Engineer: The target is acylphosphatase: MIRVHLTIHGQVQGVFFRAHTVEKAQALGDITGWVANQADGTVAIEAEGPENKINDFIDWCYSGPSTCEVSKVEVERHEYTGEFDDFDVRY

The starting binder is a nanobody: DVQLQASGGGSVQAGGSLRLSCVASQNIYDGDAVGWYRQVPGSQRERVALIRGERTVYAGSVEGRFTISRDNAKNSIYLQMNNLKPEDSAVYYCRAFIGDSYWGQGTQVTVSS

Predicted starting complex, target first:
Amino acid sequence: MIRVHLTIHGQVQGVFFRAHTVEKAQALGDITGWVANQADGTVAIEAEGPENKINDFIDWCYSGPSTCEVSKVEVERHEYTGEFDDFDVRY
Amino acid sequence: DVQLQASGGGSVQAGGSLRLSCVASQNIYDGDAVGWYRQVPGSQRERVALIRGERTVYAGSVEGRFTISRDNAKNSIYLQMNNLKPEDSAVYYCRAFIGDSYWGQGTQVTVSS
């Protein structure tokens, strides 16, 4: 089990990125955390899960959904906490 | 800043094969995500394949037929396309995430039935 913080840059707000992120996390399974728009125009993601599933999730973030244009993905590894029950949009 | 040059496109009959190549003007490291995208006129670009470290991801429509690979010593990214179908006809673009992301020039692939 690992934990990552992702910062997604590009045309990623107002284009359903967060909703598709929730769908992808649910499709992969065993991923918990949240996704949120940031004031600087980026999208932040906090995700916990099995390392292989988290890496699949990160790989997806480099493309994102077709409605979005991802220009940069920043990945920070954090300590696993187990604090999340699901994966959802945080407002 | 980073320039990517894609090549290897062309015309083939359905069932044929092509190998695309893409050369970057800067070093590509294992942690850098690199991939191939394609676009039909009037549509958005779609991801065909991505490689990051030892991990690969493919679009469902090409899985089992296309293979992405890289040679970091040559700053090169490859796409082997086997069993080509007319719906694979598109302009193919390489893309690399070296900090920001960069796009290559397109190379046309045309598959006739």

How does it sit?

Analyst: All structures and outcomes here are computed predictions, unconfirmed by experiment. Numbering runs sequentially along each chain, and residues are the binder's unless assigned to the target.

CDR2 faces an acidic target helix. Arg52 forms a salt bridge with target Asp59, Arg55 pairs with target Asp56 and Asp59, and Leu50 and Val57 lie against that same Asp59. Ala33 in CDR1 and Phe97 in CDR3 touch target Tyr62, while framework Tyr37 and Arg47 hydrogen-bond to target Ser63. CDR3 also meets target Glu69, Val70 and Ser71.

Engineer: Take L50I with R55L. Leu50 touches target Asp59, and Arg55 pairs with target Asp56 and Asp59. Which should bind more tightly, this candidate or the starting baseline?

Analyst: The baseline is predicted to, so it stays. The candidate has no reliable pose. Leucine cannot form salt bridges, a plausible cost, though L50I may contribute.

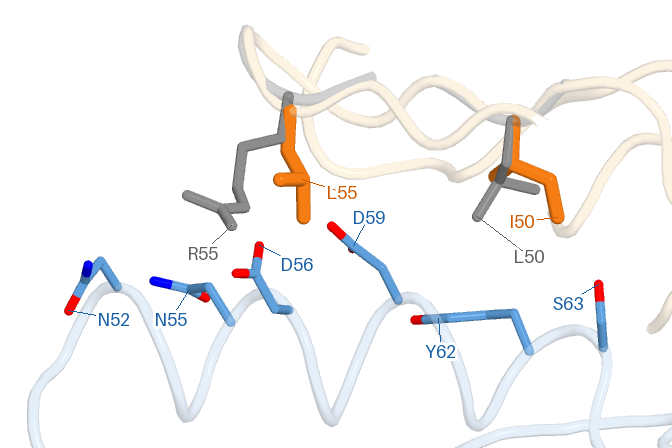
R55L and L50I near target Asn55, Asp56 and Asp59, with old side chains gray, new ones orange and target residues blue. Each close-up shows one of several predicted models, with close polar atoms joined by dashes; some don't hold up in repeat predictions, and the text doesn't count them.

Engineer: Gly31 has no steady contact, while Ser101 makes a backbone hydrogen bond with target Ser71. If we make G31D and S101R, do we lose affinity?

Analyst: No, predicted affinity rises, and both enter the baseline. Asp31 makes no steady contact either. Arg101 lies against target Glu69 and Ser71, Gly99 gains a backbone bond to that serine, and Phe97 reaches target Val70. A long, positive side chain probably suits the nearby glutamate, but neither substitution is isolated.

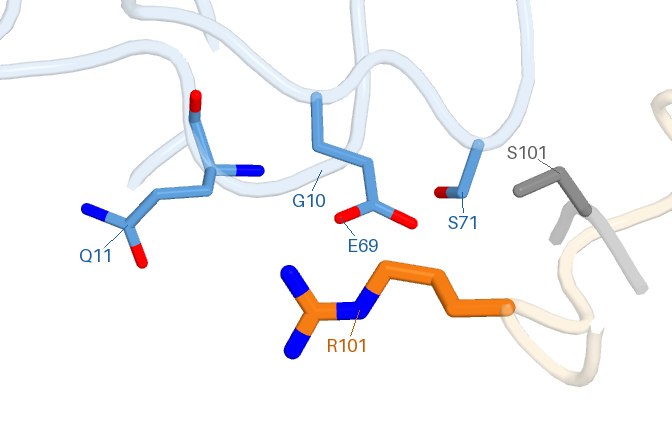
S101R beside target Glu69 and Ser71.

Engineer: Val57 rests against target Asp59. I'm tempted to drop V57H from the panel. Would that mean missing a better binder?

Analyst: No, it is predicted to bind about the same, so the baseline keeps valine. Histidine preserves the contact and adds a hydrogen bond to target Asp59. That bond may only repay the cost of taking polar groups out of water.

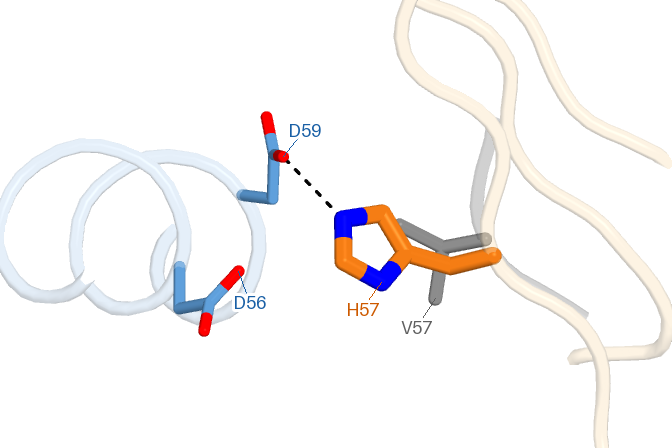
V57H beside target Asp56 and Asp59.

Engineer: Leu50 now touches target Tyr62, and Arg52 contacts target Asn55, Ile58, Asp59 and Tyr62. Would you expect L50F with R52K to loosen the hold?

Analyst: Yes, the modelled hold loosens, and no dependable pose emerges. Lysine keeps the charge but lacks arginine's flat, multiply hydrogen-bonding tip, and phenylalanine may crowd the helix. Either could be responsible.

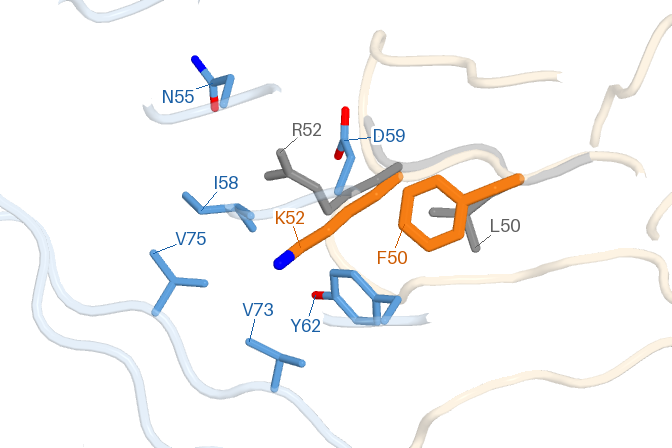
R52K and L50F near target Asn55, Ile58, Asp59 and Tyr62.

Engineer: R52T alone replaces the arginine that pairs with target Asp59 and lies against target Ile58 and Tyr62. Does the candidate or the baseline bind more tightly?

Analyst: The baseline, by a wide predicted margin. The candidate's placement is uncertain, but this single change shows that Arg52 matters. Threonine is neutral and probably too short to span the acid and the aromatic ring.

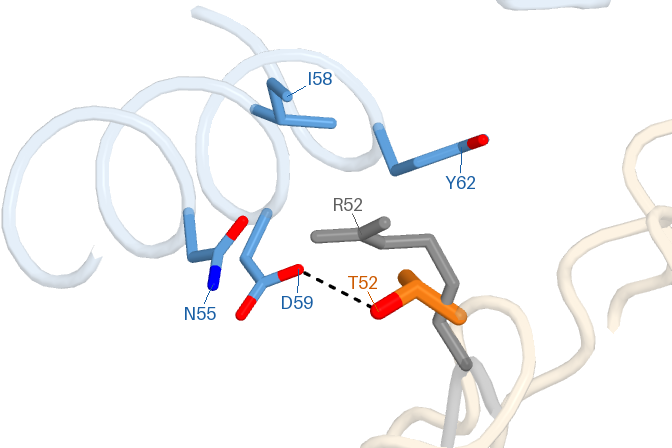
R52T with target Asn55, Ile58, Asp59 and Tyr62.

Engineer: Arg55 pairs with target Asp56 and Asp59, and Gly99 bonds to the backbone of target Ser71. Do R55Y and G99S cost affinity?

Analyst: Yes, predicted affinity falls sharply, with no trustworthy pose. Tyrosine removes a positive charge beside two acids, while serine may restrict a loop shape that glycine allows. Their effects cannot be separated here.

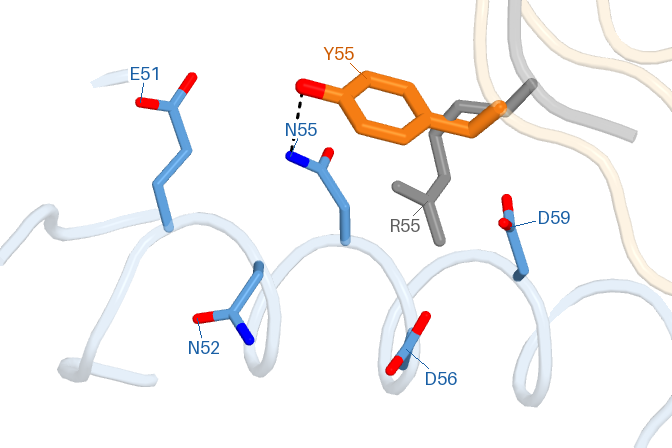
R55Y near target Asn55, Asp56 and Asp59.

Engineer: Ala33 touches target Tyr62, and Arg101 lies along target Glu69 and Ser71. Would skipping A33G with R101H mean missing a better binder?

Analyst: No, skip it; computed binding declines steeply, and the new contacts are unresolved. Glycine removes the methyl group facing the ring, and histidine is shorter than arginine and mostly neutral, so both patches may suffer.

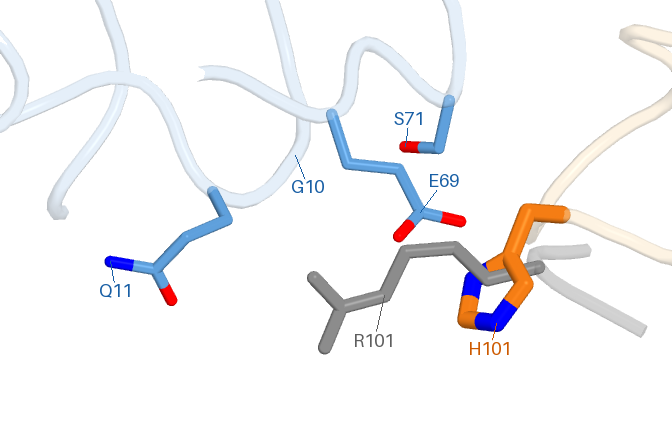
R101H beside target Glu69 and Ser71.

Engineer: With Ala33 against target Tyr62 and Val57 against target Asp59, would you expect A33M plus V57H to weaken the grip?

Analyst: No, it tightens in the prediction, and both join the baseline. Met33 touches target Asp59 as well as Tyr62, and His57 hydrogen-bonds to that aspartate, although Arg47 loses its hydrogen bonds to the helix. Since V57H alone changes little, methionine's longer, flexible side chain probably drives the gain, perhaps helped by histidine.

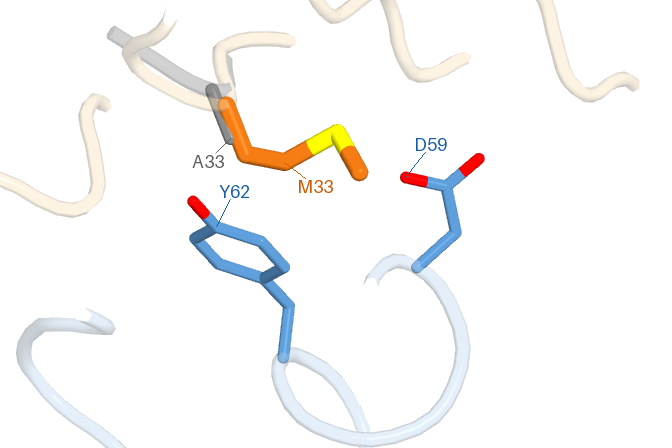
A33M beside target Asp59 and Tyr62.

Engineer: Arg55 still pairs with target Asp56 and Asp59, and Arg101 now forms a salt bridge with target Glu69. Compare R55Y plus R101K with the baseline: which binds more tightly?

Analyst: The baseline is predicted to bind far better. The candidate cannot be placed reliably. Lysine retains a charge whereas tyrosine loses one, which makes position 55 the likelier culprit, though lysine's shorter reach could matter.

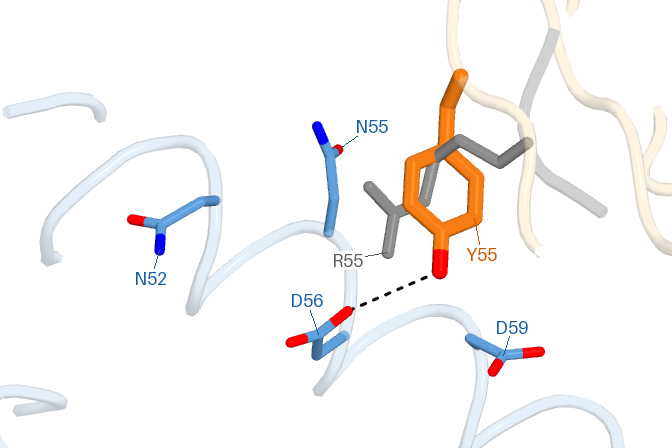
R55Y with target Asn52, Asn55, Asp56 and Asp59.

Engineer: Arg55 and His57 both engage target Asp59, by a salt bridge and a hydrogen bond respectively. If we make R55S and H57K, does affinity drop?

Analyst: Yes, computed affinity drops heavily, leaving no clear pose. The pair effectively moves a positive charge from position 55 to 57, so the result suggests that placement matters more than the loop's net charge.

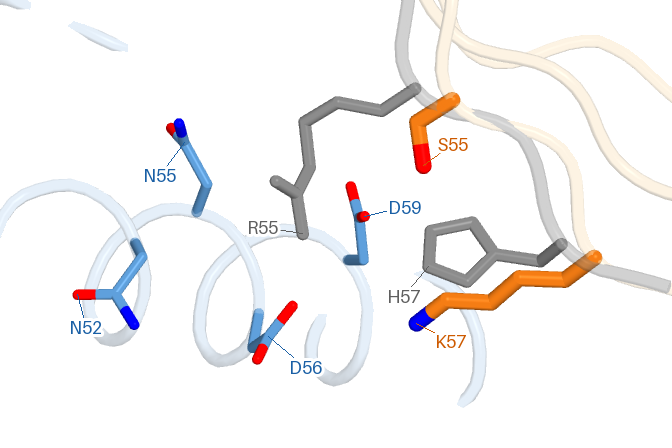
R55S and H57K near target Asp56 and Asp59.

Engineer: R55Y with G99S comes up on this baseline too, where Arg55 pairs with the target's two aspartates and Gly99 bonds to target Ser71. Would leaving it out forfeit an improvement?

Analyst: No, predicted binding is again much weaker, and the pose is uncertain. Met33 and His57 apparently cannot offset the lost charge, the altered loop, or both.

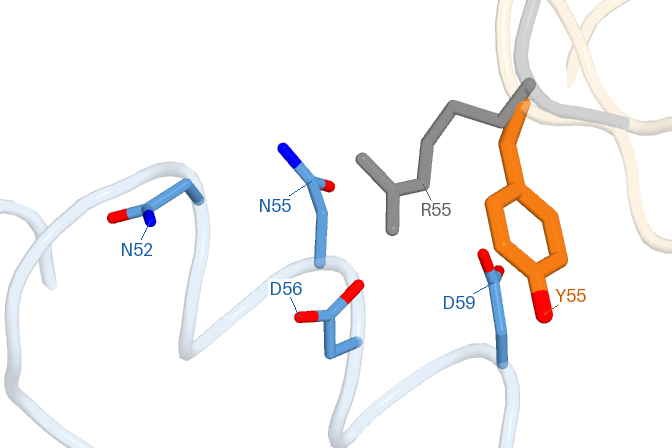
R55Y beside target Asn55, Asp56 and Asp59.

Engineer: Arg52 and Arg55 both pair with target Asp59, and Arg52 also touches target Ile58 and Tyr62. Should R52L with R55H loosen the hold?

Analyst: Yes, the expected hold is far looser, with no settled pose. Leucine could offer nonpolar contact, but neither replacement is reliably positive, which probably leaves the acidic helix without its charge partners.

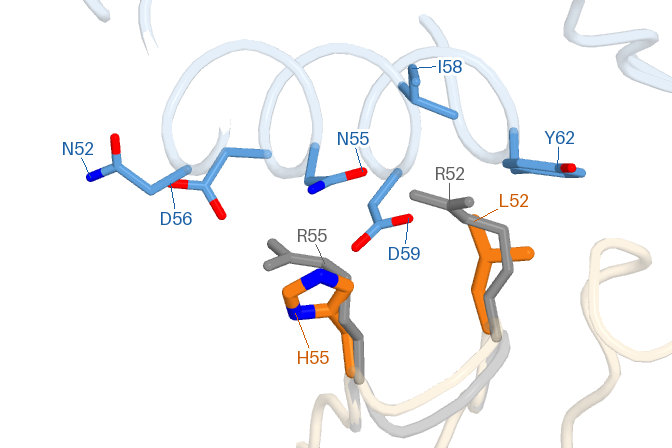
R52L and R55H near target Asp56, Ile58, Asp59 and Tyr62.

Engineer: Arg55 bridges target Asp56 and Asp59, while Ile98 shares a backbone hydrogen bond with target Ser71. Which binds better, R55K with I98M or the baseline?

Analyst: The predictions strongly favor the baseline and give no dependable contacts for the candidate. Charge alone may be insufficient at position 55, where arginine's broad tip can engage two acids. Alternatively, methionine may support the extended backbone less well than branched isoleucine.

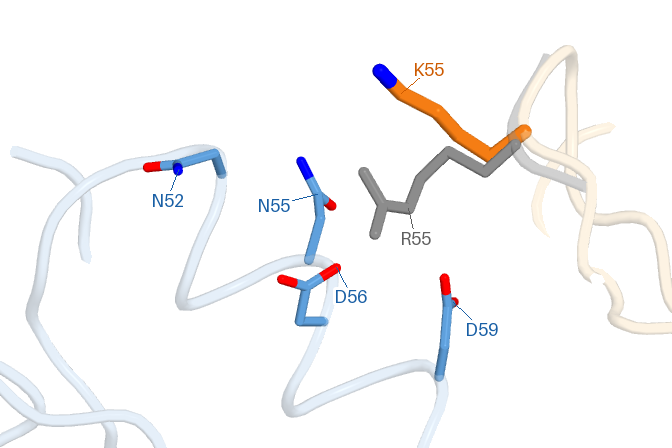
R55K beside target Asn55, Asp56 and Asp59.

Engineer: Met33 lies against target Asp59 and Tyr62, and Ile98 bonds to target Ser71. Would we give up affinity with M33N and I98H?

Analyst: Yes, a great deal of predicted affinity, and no convincing pose remains. Both substitutions trade nonpolar side chains for polar ones. Asparagine may cover the tyrosine poorly, and histidine may unsettle CDR3.

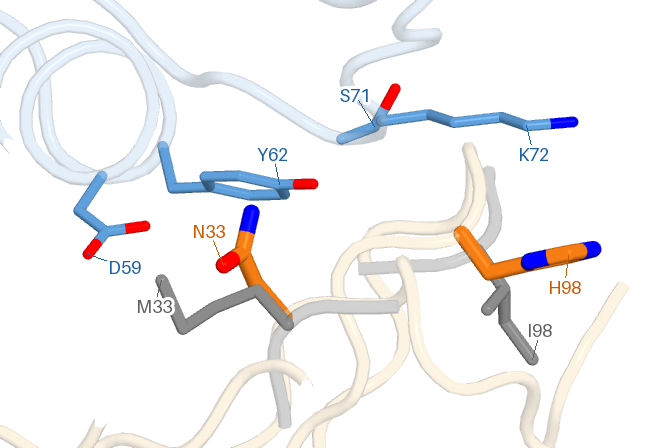
M33N and I98H with target Asp59, Tyr62, Ser71 and Lys72.

Engineer: Ile98 contacts target Ser71 through its backbone. If I set aside I98E, am I overlooking a better binder?

Analyst: No, modelled binding is much poorer. There is no reliable new pose, and the old contact doesn't explain the loss, since glutamate has the same backbone. Isoleucine may help shape the loop, or a negative charge may be unwelcome there.

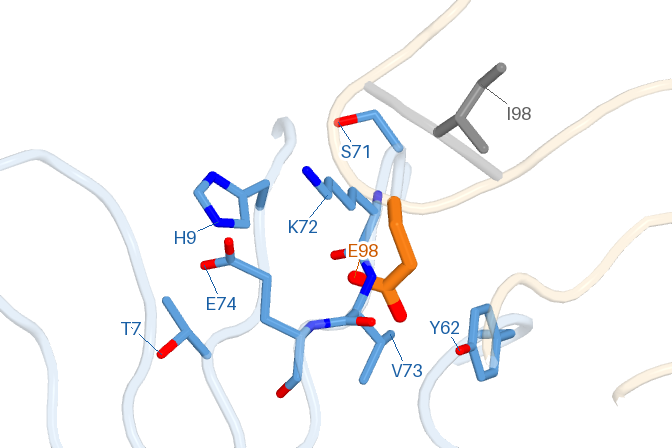
I98E near target Tyr62, Ser71, Lys72 and Glu74.

Engineer: Arg55 pairs with target Asp56 and Asp59, and His57 hydrogen-bonds to the latter. Would you expect R55Y with H57T to slacken the grip?

Analyst: Yes, the predicted grip weakens greatly, and the binder's position is unclear. Threonine may fall short of the aspartate, but the recurring losses with Tyr55 point toward the missing arginine.

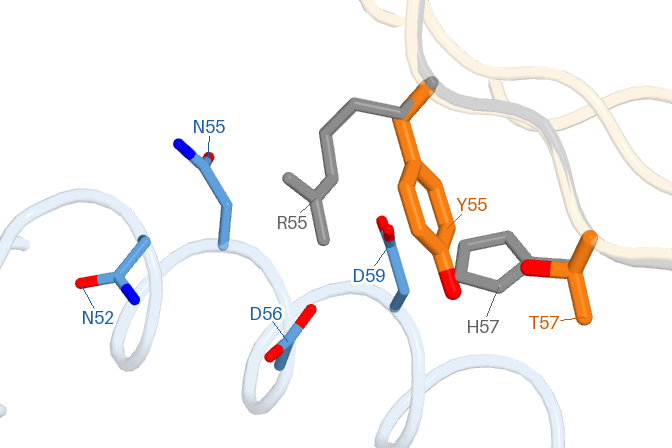
R55Y and H57T beside target Asn55, Asp56 and Asp59.

Engineer: Arg95 in CDR3 hydrogen-bonds to the backbone of target Val70. Between R95V and the baseline, which binds more tightly?

Analyst: R95V, by a large predicted margin, and it becomes the baseline. Val95 has no steady target contact, but Arg101 now bonds to the backbones of target Val70 and Ser71. Gly99 loses its bond to that serine, and Arg52 loses contact with target Asn55 and Ile58. Removing a bulky, like-charged neighbor plausibly lets Arg101 settle against the strand.

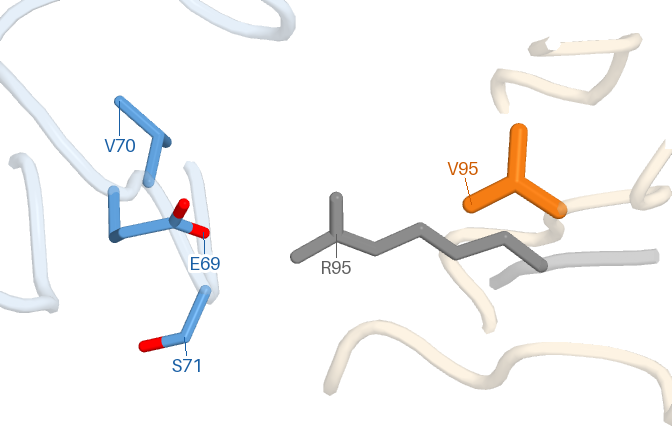
R95V near target Glu69, Val70 and Ser71.

Engineer: Arg55 now touches target Asn55 and forms a salt bridge only with target Asp59. If we make R55F, do we lose affinity?

Analyst: Yes, predicted affinity falls steeply, without a credible pose. This substitution isolates position 55, and it suggests that an aromatic ring's bulk cannot replace the charge pairing.

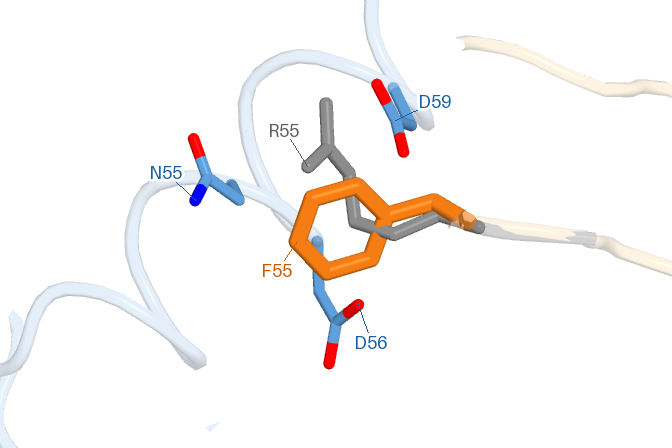
R55F beside target Asn55, Asp56 and Asp59.

Engineer: Which design is best overall?

Analyst: The one carrying G31D, A33M, V57H, R95V and S101R: DVQLQASGGGSVQAGGSLRLSCVASQNIYDDDMVGWYRQVPGSQRERVALIRGERTHYAGSVEGRFTISRDNAKNSIYLQMNNLKPEDSAVYYCVAFIGDRYWGQGTQVTVSS

It is predicted to bind far better than the start, with moderate confidence in its modelled interface.

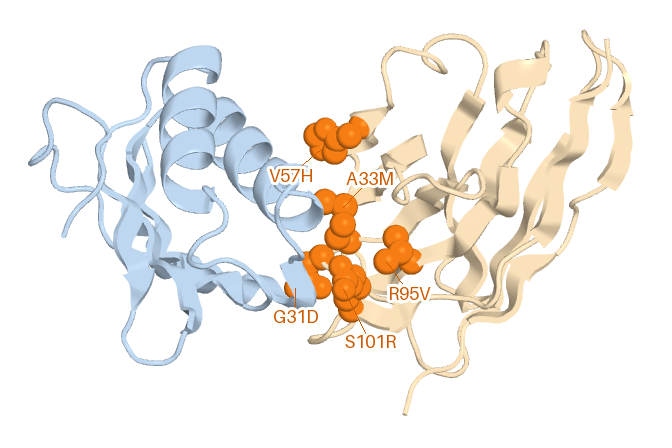
The whole final complex, with the target pale blue, the binder pale orange and side chains that differ from the start as orange spheres.

Engineer: What does this target want from a binder?

Analyst: The predictions favor arginines at positions 52 and 55, both paired with target Asp59. Around target Tyr62 they favor nonpolar cover, supplied by long, flexible Met33 and aromatic Phe97, though the latter is never varied. Position 57 accepts valine or a hydrogen-bonding histidine. At the strand, they favor Arg101 pairing with target Glu69 and bonding to the backbones of target Val70 and Ser71, with a small, neutral valine at 95 and isoleucine kept at 98.

They argue against replacing either CDR2 arginine or putting glutamate at 98. Lysine in place of the interface arginines, and glycine or asparagine at 33, also fare poorly, although that evidence comes only from paired substitutions. Positive charge appears most useful where it can reach a target acid without crowding another arginine.